The target is a nucleotidyltransferase family protein from Myxococcota. The site is a patch of β-strand with exposed hydrophobic side chains, bordered by loops and helices that carry polar and charged groups.

Target sequence: MDPDIVLTVSAVANALDALEVSWAVGGSVASTLYGEPRATNDIDIVAALRQPHVDALLATLRPAFYADTLTVRAAVMTHDSFNLIDERTFLKVDVFVPPDGPMGRGQLDRRRRRNLGDALSICVLGPEDTVLQKLRWFRLGGEVSERQWRDIVAVLRLSQPFDETYLRDTAEAASLGPLLVRAMSDARGQSSS

Starting design, an 82-residue helical minibinder: SRELRIRLEALKAEMYATLDLKDEVKQELRGVQEASAGTGDKDAQRLIHTLHVTIAELNEKLAGILAQLIITRQQIIEAEAQ

Folding the sequences together gives this model.
């Protein structure tokens, strides 16, 4: 694991822990842990931030991090996303604020603890939620990224068993059902090799 | 190493400008989406598409700037370890 990723992730994680905000790393870091490893500088964090957390979060991070206060407040209000840039490493962290309620918060309930080398233990989205997040991003990106598709298929192939009822029902509710069926078919076709 | 630090600051300035522009485009996108919600306005839908494309282009530009910042920072570290 790149020591710069460890430095950046631990700074954000420690700030969130100090506020007692639930969080989990997702995206390509998560898919690297569950599927085929690949180099990535993309750091994606789901965090259950609320408005009272914003000033304290930014005060903790600001000596080392760039963040636009108004953008952060808007994202937390509307359950959207914002960027942090670690000016020690120049790594970007995309923070996603889930909606209130069981669908938005449920992925944090299923998070898993994983070690990133000897020095860092992090919370990571579960493999089902990692697949669902990347399927949504694949659809939003026009369904053309072979790299994203390989990440998804690799997680489905390498991190069995899954809660298949949860995965299918959640994908269907998000209009990702056909993409999930296709990804699972591709994963089964490669798993006998 | 002074030349590397000057370059680093120039890249940081470009990073900040790109982030500011992206935030402005995101605010415009939200405004158009809210003003046209439920209307079926096709001109608004074309503008929404254009704003999404612009955000994607700014994200690509930012990724390039950050890659150069990472390289320049590493060069500074190596030069100062001598």
């Amino acid at each position: 694991m790149d020591p710069d990723i460890v430095l950046t992730v631990s700074a954000v994680a420690n700030a969130l822990d100090a506020l007692e905000v639930s969080w989990a790393v997702g995206g390509s870091v998560a898919s690297t842990l569950y599927g085929e490893p690949r180099a990535t500088n993309d750091i994606d964090i789901v965090a259950a931030l609320r408005q009272p957390h914003v000033d304290a979060l930014l005060a903790t991070l600001r000596p080392a991090f760039y963040a636009d206060t108004l953008t952060v407040r808007a994202a937390v209000m509307t359950h959207d996303s914002f960027n942090l840039i670690d000016e020690r490493t120049f790594l970007k962290v995309d923070v996603f604020v889930p909606p209130d309620g069981p669908m938005g918060r449920g992925q944090l309930d299923r998070r898993r603890r994983r070690n990133l080398g000897d020095a860092l233990s992090i919370c990571v989205l579960g493999p089902e939620d990692t697949v669902l997040q990347k399927l949504r991003w694949f659809r939003l990106g026009g369904e053309v990224s072979e790299r994203q598709w390989r990440d998804i298929v690799a997680v489905l192939r390498l991190s069995q068993p899954f809660d298949e009822t949860y995965l299918r029902d959640t994908a269907e509710a998000a209009s990702l059902g056909p993409l999930l069926v296709r990804a699972m078919s591709d994963a089964r076709g490669q798993s006998s090799s | 190493s002074r030349e590397l630090r000057i370059r680093l600051e120039a890249l940081k300035a470009e990073m900040y400008a790109t982030l500011d522009l992206k935030d402005e485009v995101k605010q415009e996108l939200r405004g158009v989406q809210e003003a046209s919600a439920g209307t079926g306005d096709k001109d608004a839908q074309r503008l929404i598409h254009t704003l999404h494309v612009t955000i994607a282009e700014l994200n690509e530009k930012l990724a390039g700037i950050l890659a150069q910042l990472i390289i320049t920072r590493q060069q500074i570290i190596e030069a100062e370890a001598q």

All structures and binding effects described here are model predictions, and experiments could show otherwise.

The binder lays two helices across the site. Its L8, K12, L66, L69 and R73 gather around target F90, while M15 and L66 cover target I85. Farther along, the first helix meets target Y66, N83 and T71. This design is the current lead at the outset, and each variant is made from the lead and judged against it.

The first variant carries L19F, replacing a first-helix leucine that rests on target Y66. The modelled interface deteriorates sharply, and the binder can no longer be placed reliably. The larger ring may be hard to accommodate among these particular neighbours, but there are no dependable contacts to confirm this.

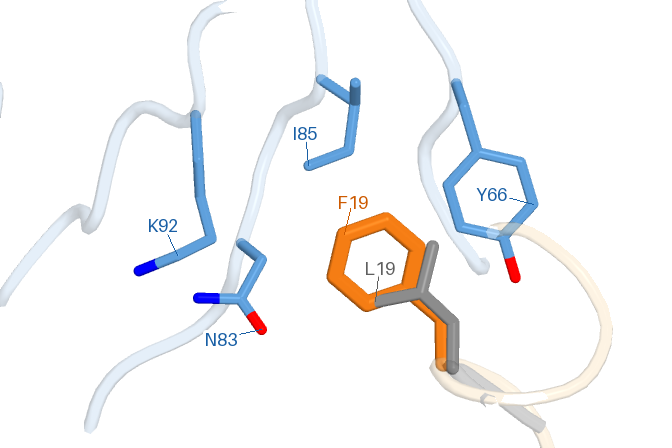
L19F laid onto the earlier pose, with the old side chain gray, the new one orange, and target Y66, N83, I85 and K92 blue. Each close-up shows one of several predicted models, with close polar atoms joined by dashes; some don't hold up in repeat predictions, and the text doesn't count them.

One turn earlier, binder Y16 lies against target Y66 and E87 and hydrogen-bonds to the latter. With Y16L, the modelled interface deteriorates. Leucine still reaches Y66 but loses E87, and binder D23 stops packing against target T71. Tyrosine's length and hydroxyl probably help it span the two loops.

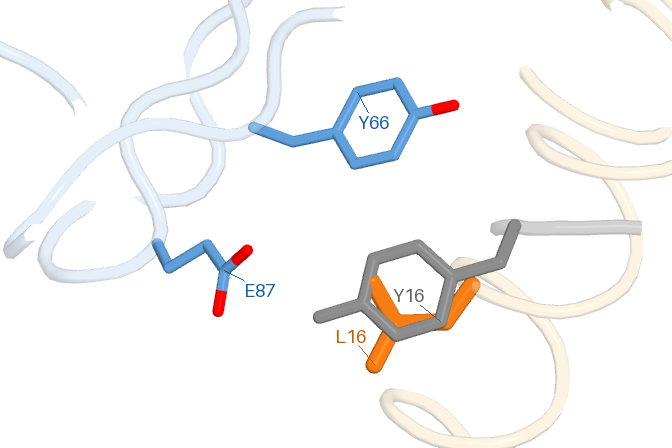
Y16L beside target Y66 and E87.

Y16D exchanges the same bridging tyrosine for a short acid. The deterioration is large, leaving no well-defined binding geometry in the model. Aspartate presumably gives up the ring's packing while bringing negative charge toward target E87.

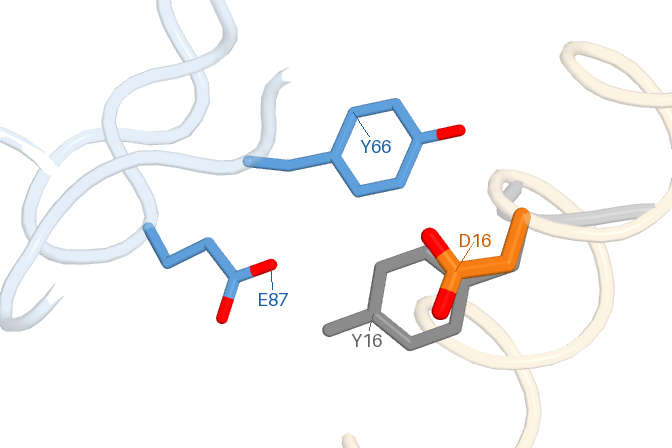
Y16D laid onto the earlier pose, near target Y66 and E87.

Binder M15 covers target I85 on the strand surface, and M15F makes it aromatic. The modelled interface deteriorates severely, with no convincing placement of the binder. A rigid ring may not fit where flexible methionine does.

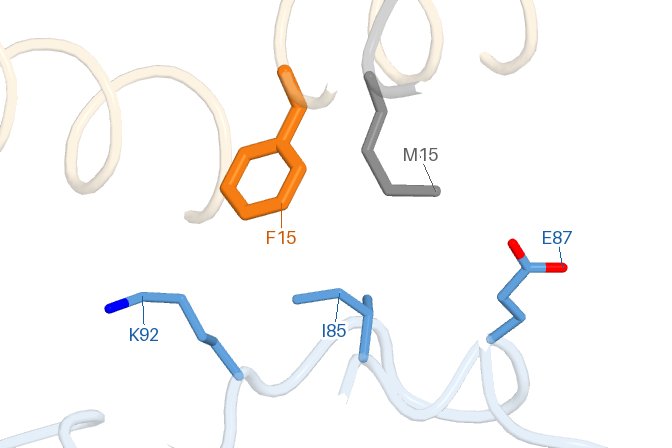
M15F with target I85, E87 and K92.

M15K instead offers target I85 a flexible chain with a charged tip. Again the modelled interface deteriorates greatly and the docking becomes uncertain. The likely cost is stripping water from a charge against a hydrophobic surface.

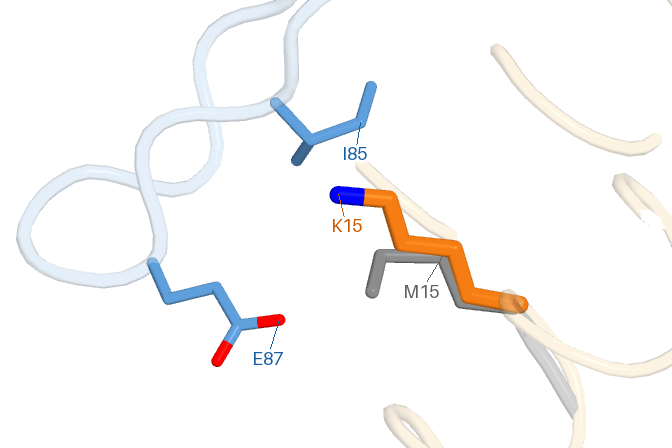
M15K laid onto the earlier pose, near target I85 and E87.

Binder D23 touches and hydrogen-bonds to target T71, close to target D68. D23N improves the modelled interface and gives a new current lead. Asparagine keeps the bond to T71, adds one to target Y66 and settles against D68. Removing repulsion between carboxylates, with little change in shape, is the probable benefit.

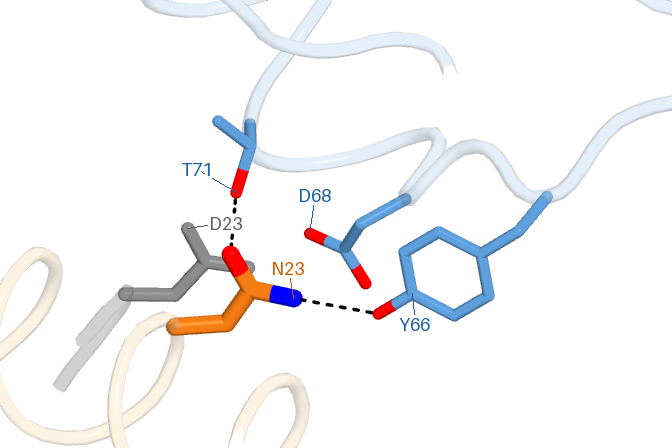
D23N among target Y66, D68 and T71.

L19F/K22Y/Q27H alters three first-helix residues. In the lead, L19 contacts target Y66 and I85, K22 hydrogen-bonds to target N83, and Q27 grazes target L70. The modelled interface improves, and all three mutations are carried forward. F19 spreads over target Y66, A67, N83 and I85, Y22 preserves the N83 bond, and H27 rests on L70. The hydrogen bond to Y66 passes from binder N23 to D20. Since L19F alone is harmful in the starting design, its effect seems to depend on its neighbours, possibly including N23. No single mutation can be credited with the gain.

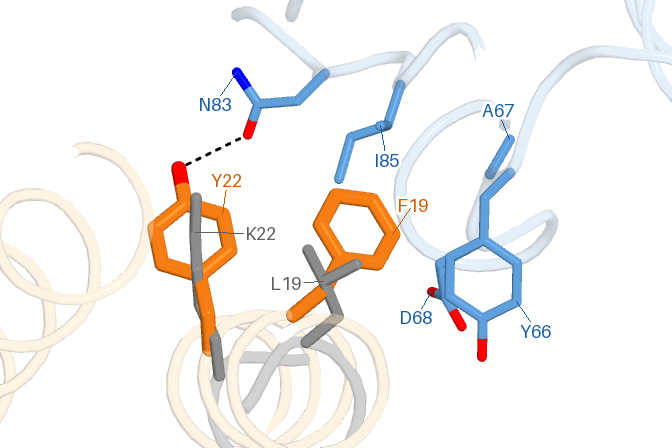
L19F and K22Y with target Y66, A67, D68, N83 and I85.

K12L replaces a binder lysine that leans on target F90. Here the modelled interface deteriorates. Leucine also touches F90, but binder L8 loses its contact with the ring. The slender lysine stem may share this space more easily than a branched side chain.

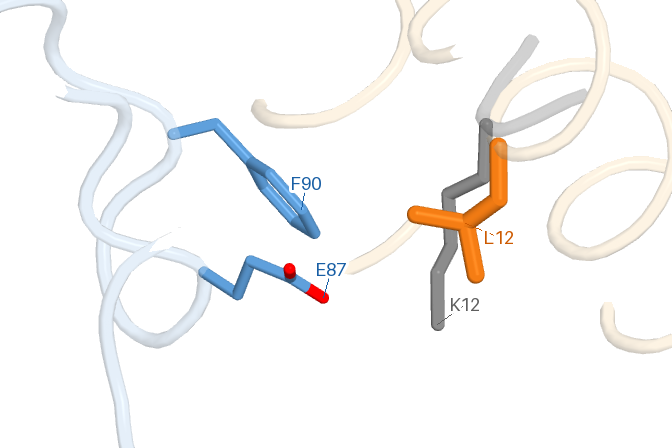
K12L near target E87 and F90.

On the second helix, binder L62 touches target I85 and K92. L62M causes a large deterioration of the modelled interface. Methionine retains only K92, and the first helix loses the grip of L8 on target F90, F19 on target A67 and Y22 on target N83, although other contacts form. Leucine's compact branching probably helps seat both helices.

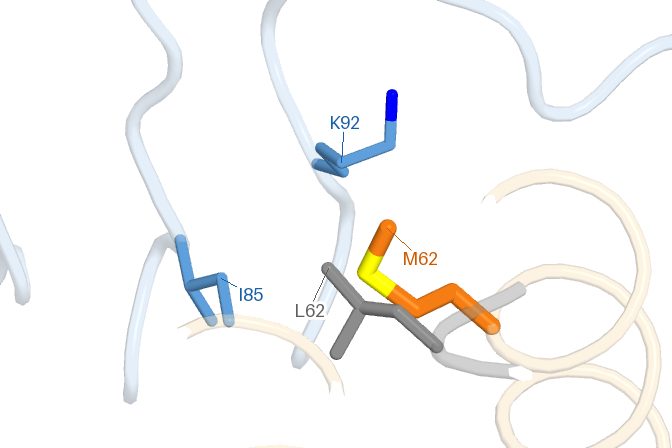
L62M beside target I85 and K92.

F19M/L62M/L66R combines that mutation with changes to the ring over target Y66 and I85 and the leucine against target F90 and K92. The modelled interface deteriorates markedly, and the binder shifts. M19 loses target A67 and M62 again loses I85. R66 forms a salt bridge with target D4, bonds to the backbone of target T89, and touches F90 and L91. These polar gains apparently cannot repay the disturbed packing, though L62M alone could account for much of the damage.

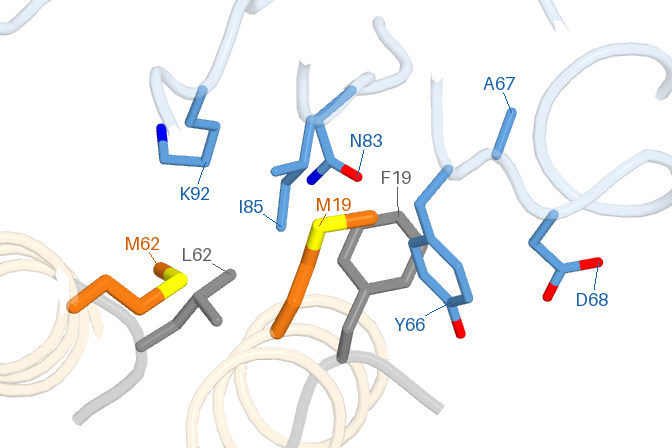
F19M and L62M with target Y66, A67, D68, N83, I85 and K92.

In L8I/M15R/L69Y, the residues replaced are two leucines flanking target F90 and the methionine over target I85. The modelled interface deteriorates so far that no trustworthy arrangement remains. Charge at position 15 is a plausible cause, given M15K, but the other mutations may contribute.

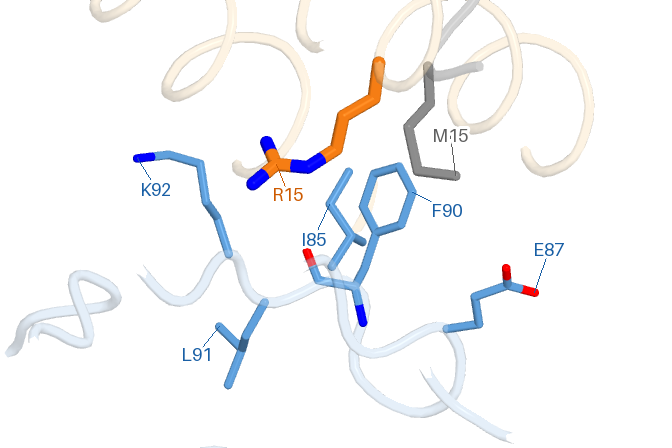
M15R with target I85, E87, F90, L91 and K92.

I70M lengthens a second-helix residue that touches target F90 in the current lead. The modelled interface is essentially unchanged, and the lead keeps isoleucine. Methionine maintains the F90 contact and extends to target L91, an addition that appears to bring little net benefit.

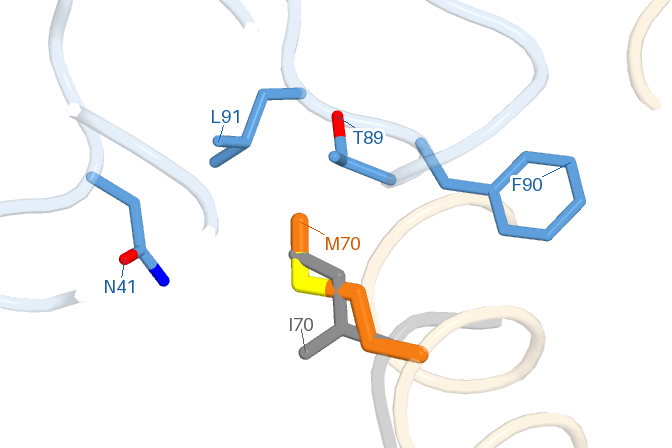
I70M near target N41, T89, F90 and L91.

L8M/M15Q/I70L changes two binder residues touching target F90, together with the one covering target I85. A steep deterioration of the modelled interface follows, with a shift in the binder's position. M8 still meets F90, and Q15 lies on I85 while bonding to the F90 backbone, but L70 only brushes the target. Contacts with target A67, D68 and N83 are disturbed too. The new hydrogen bond may favor a poorer overall fit, although the mutations cannot be separated here.

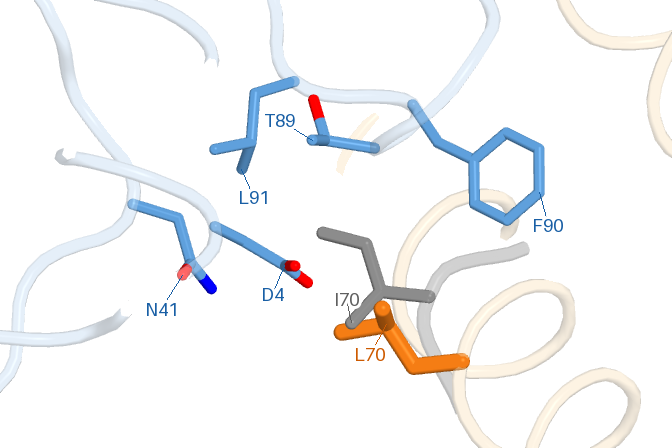
I70L with target D4, N41, T89, F90 and L91.

Y16L/F19A/Y22E removes three binder rings that together reach target Y66, A67, N83, I85 and E87. The modelled interface holds about level, so the lead stands. L16 and A19 touch only Y66, and E22 scarcely reaches N83. Meanwhile, binder M15 gains E87, and N23 and the backbone of D20 hydrogen-bond to Y66. These adjustments may compensate, but the contacts do not fully explain why so much packing can be spared.

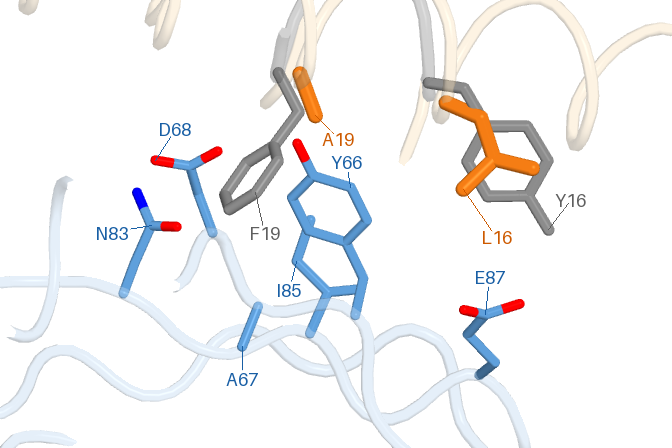
F19A and Y16L with target Y66, A67, D68, N83, I85 and E87.

Binder A63, on the second helix, has no persistent contact with the target. With A63D the modelled interface improves, and the mutation joins the current lead. The aspartate forms a salt bridge with target K92. Binder L62 and L66 already lie against this lysine, so the acid probably complements its charged tip while leaving that packing intact.

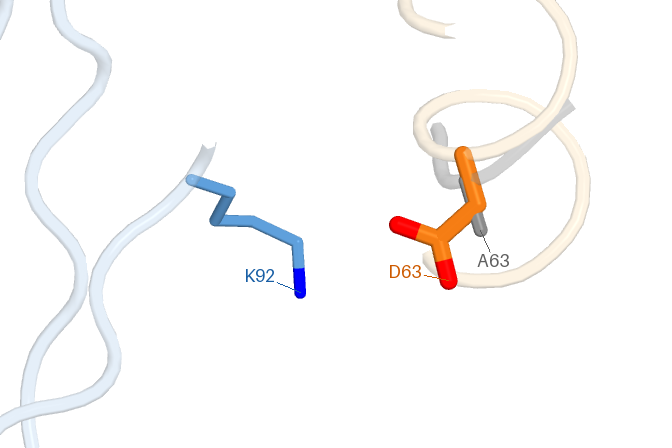
A63D beside target K92.

I70L, now made alone, moves the branch point of a binder side chain resting on target F90. The modelled interface deteriorates. Leucine makes only glancing contact with target N41, T89 and F90, and binder R73 no longer packs against target R88. Both isoleucine and methionine maintain the F90 contact, which suggests that reaching the ring matters more than hydrophobicity alone.

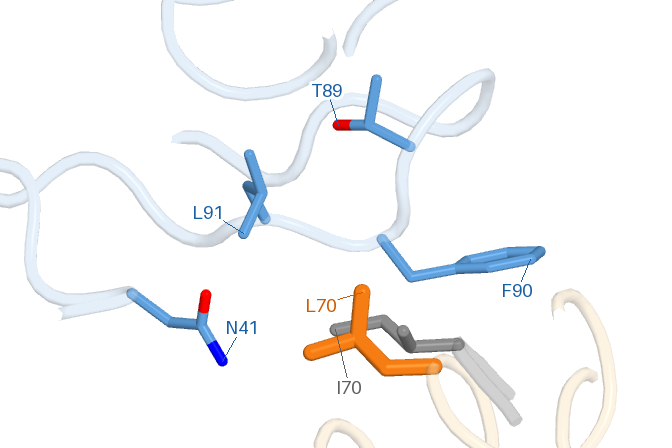
I70L near target N41, T89, F90 and L91.

The best design overall carries L19F/K22Y/D23N/Q27H/A63D. Its modelled interface is greatly improved over the start and is predicted with confidence.

Final sequence: SRELRIRLEALKAEMYATFDLYNEVKHELRGVQEASAGTGDKDAQRLIHTLHVTIAELNEKLDGILAQLIITRQQIIEAEAQ

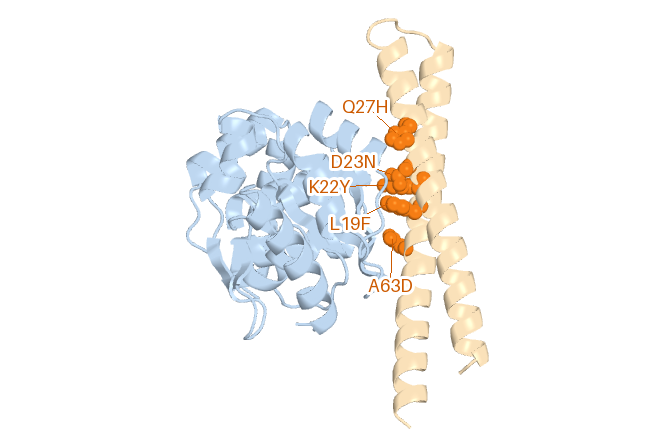
The final complex, with the target pale blue, the binder pale orange and the side chains that differ from the start as orange spheres.

The predictions favor a binder that fits closely around target F90 and I85. Binder L8, K12, L66, L69 and I70 enclose F90 with aliphatic carbon, joined by R73, which also pairs with target D4 and bonds to the backbone of target R88. Over I85, methionine is preferred at binder position 15 and leucine at 62. Charge or an aromatic ring at 15 is best avoided, and even conservative exchanges such as L62M and I70L are predicted to be costly.

Around this core, the predictions favor matching the target's charges: an acid at binder position 63 for target K92, and a neutral amide in place of an acid at 23, beside target D68. In the final model, binder H27 also hydrogen-bonds to target D68 and T71. Rings at 16, 19 and 22 suit the surface around target Y66, N83 and E87, but smaller residues can serve about as well in combination, so these positions are best chosen together.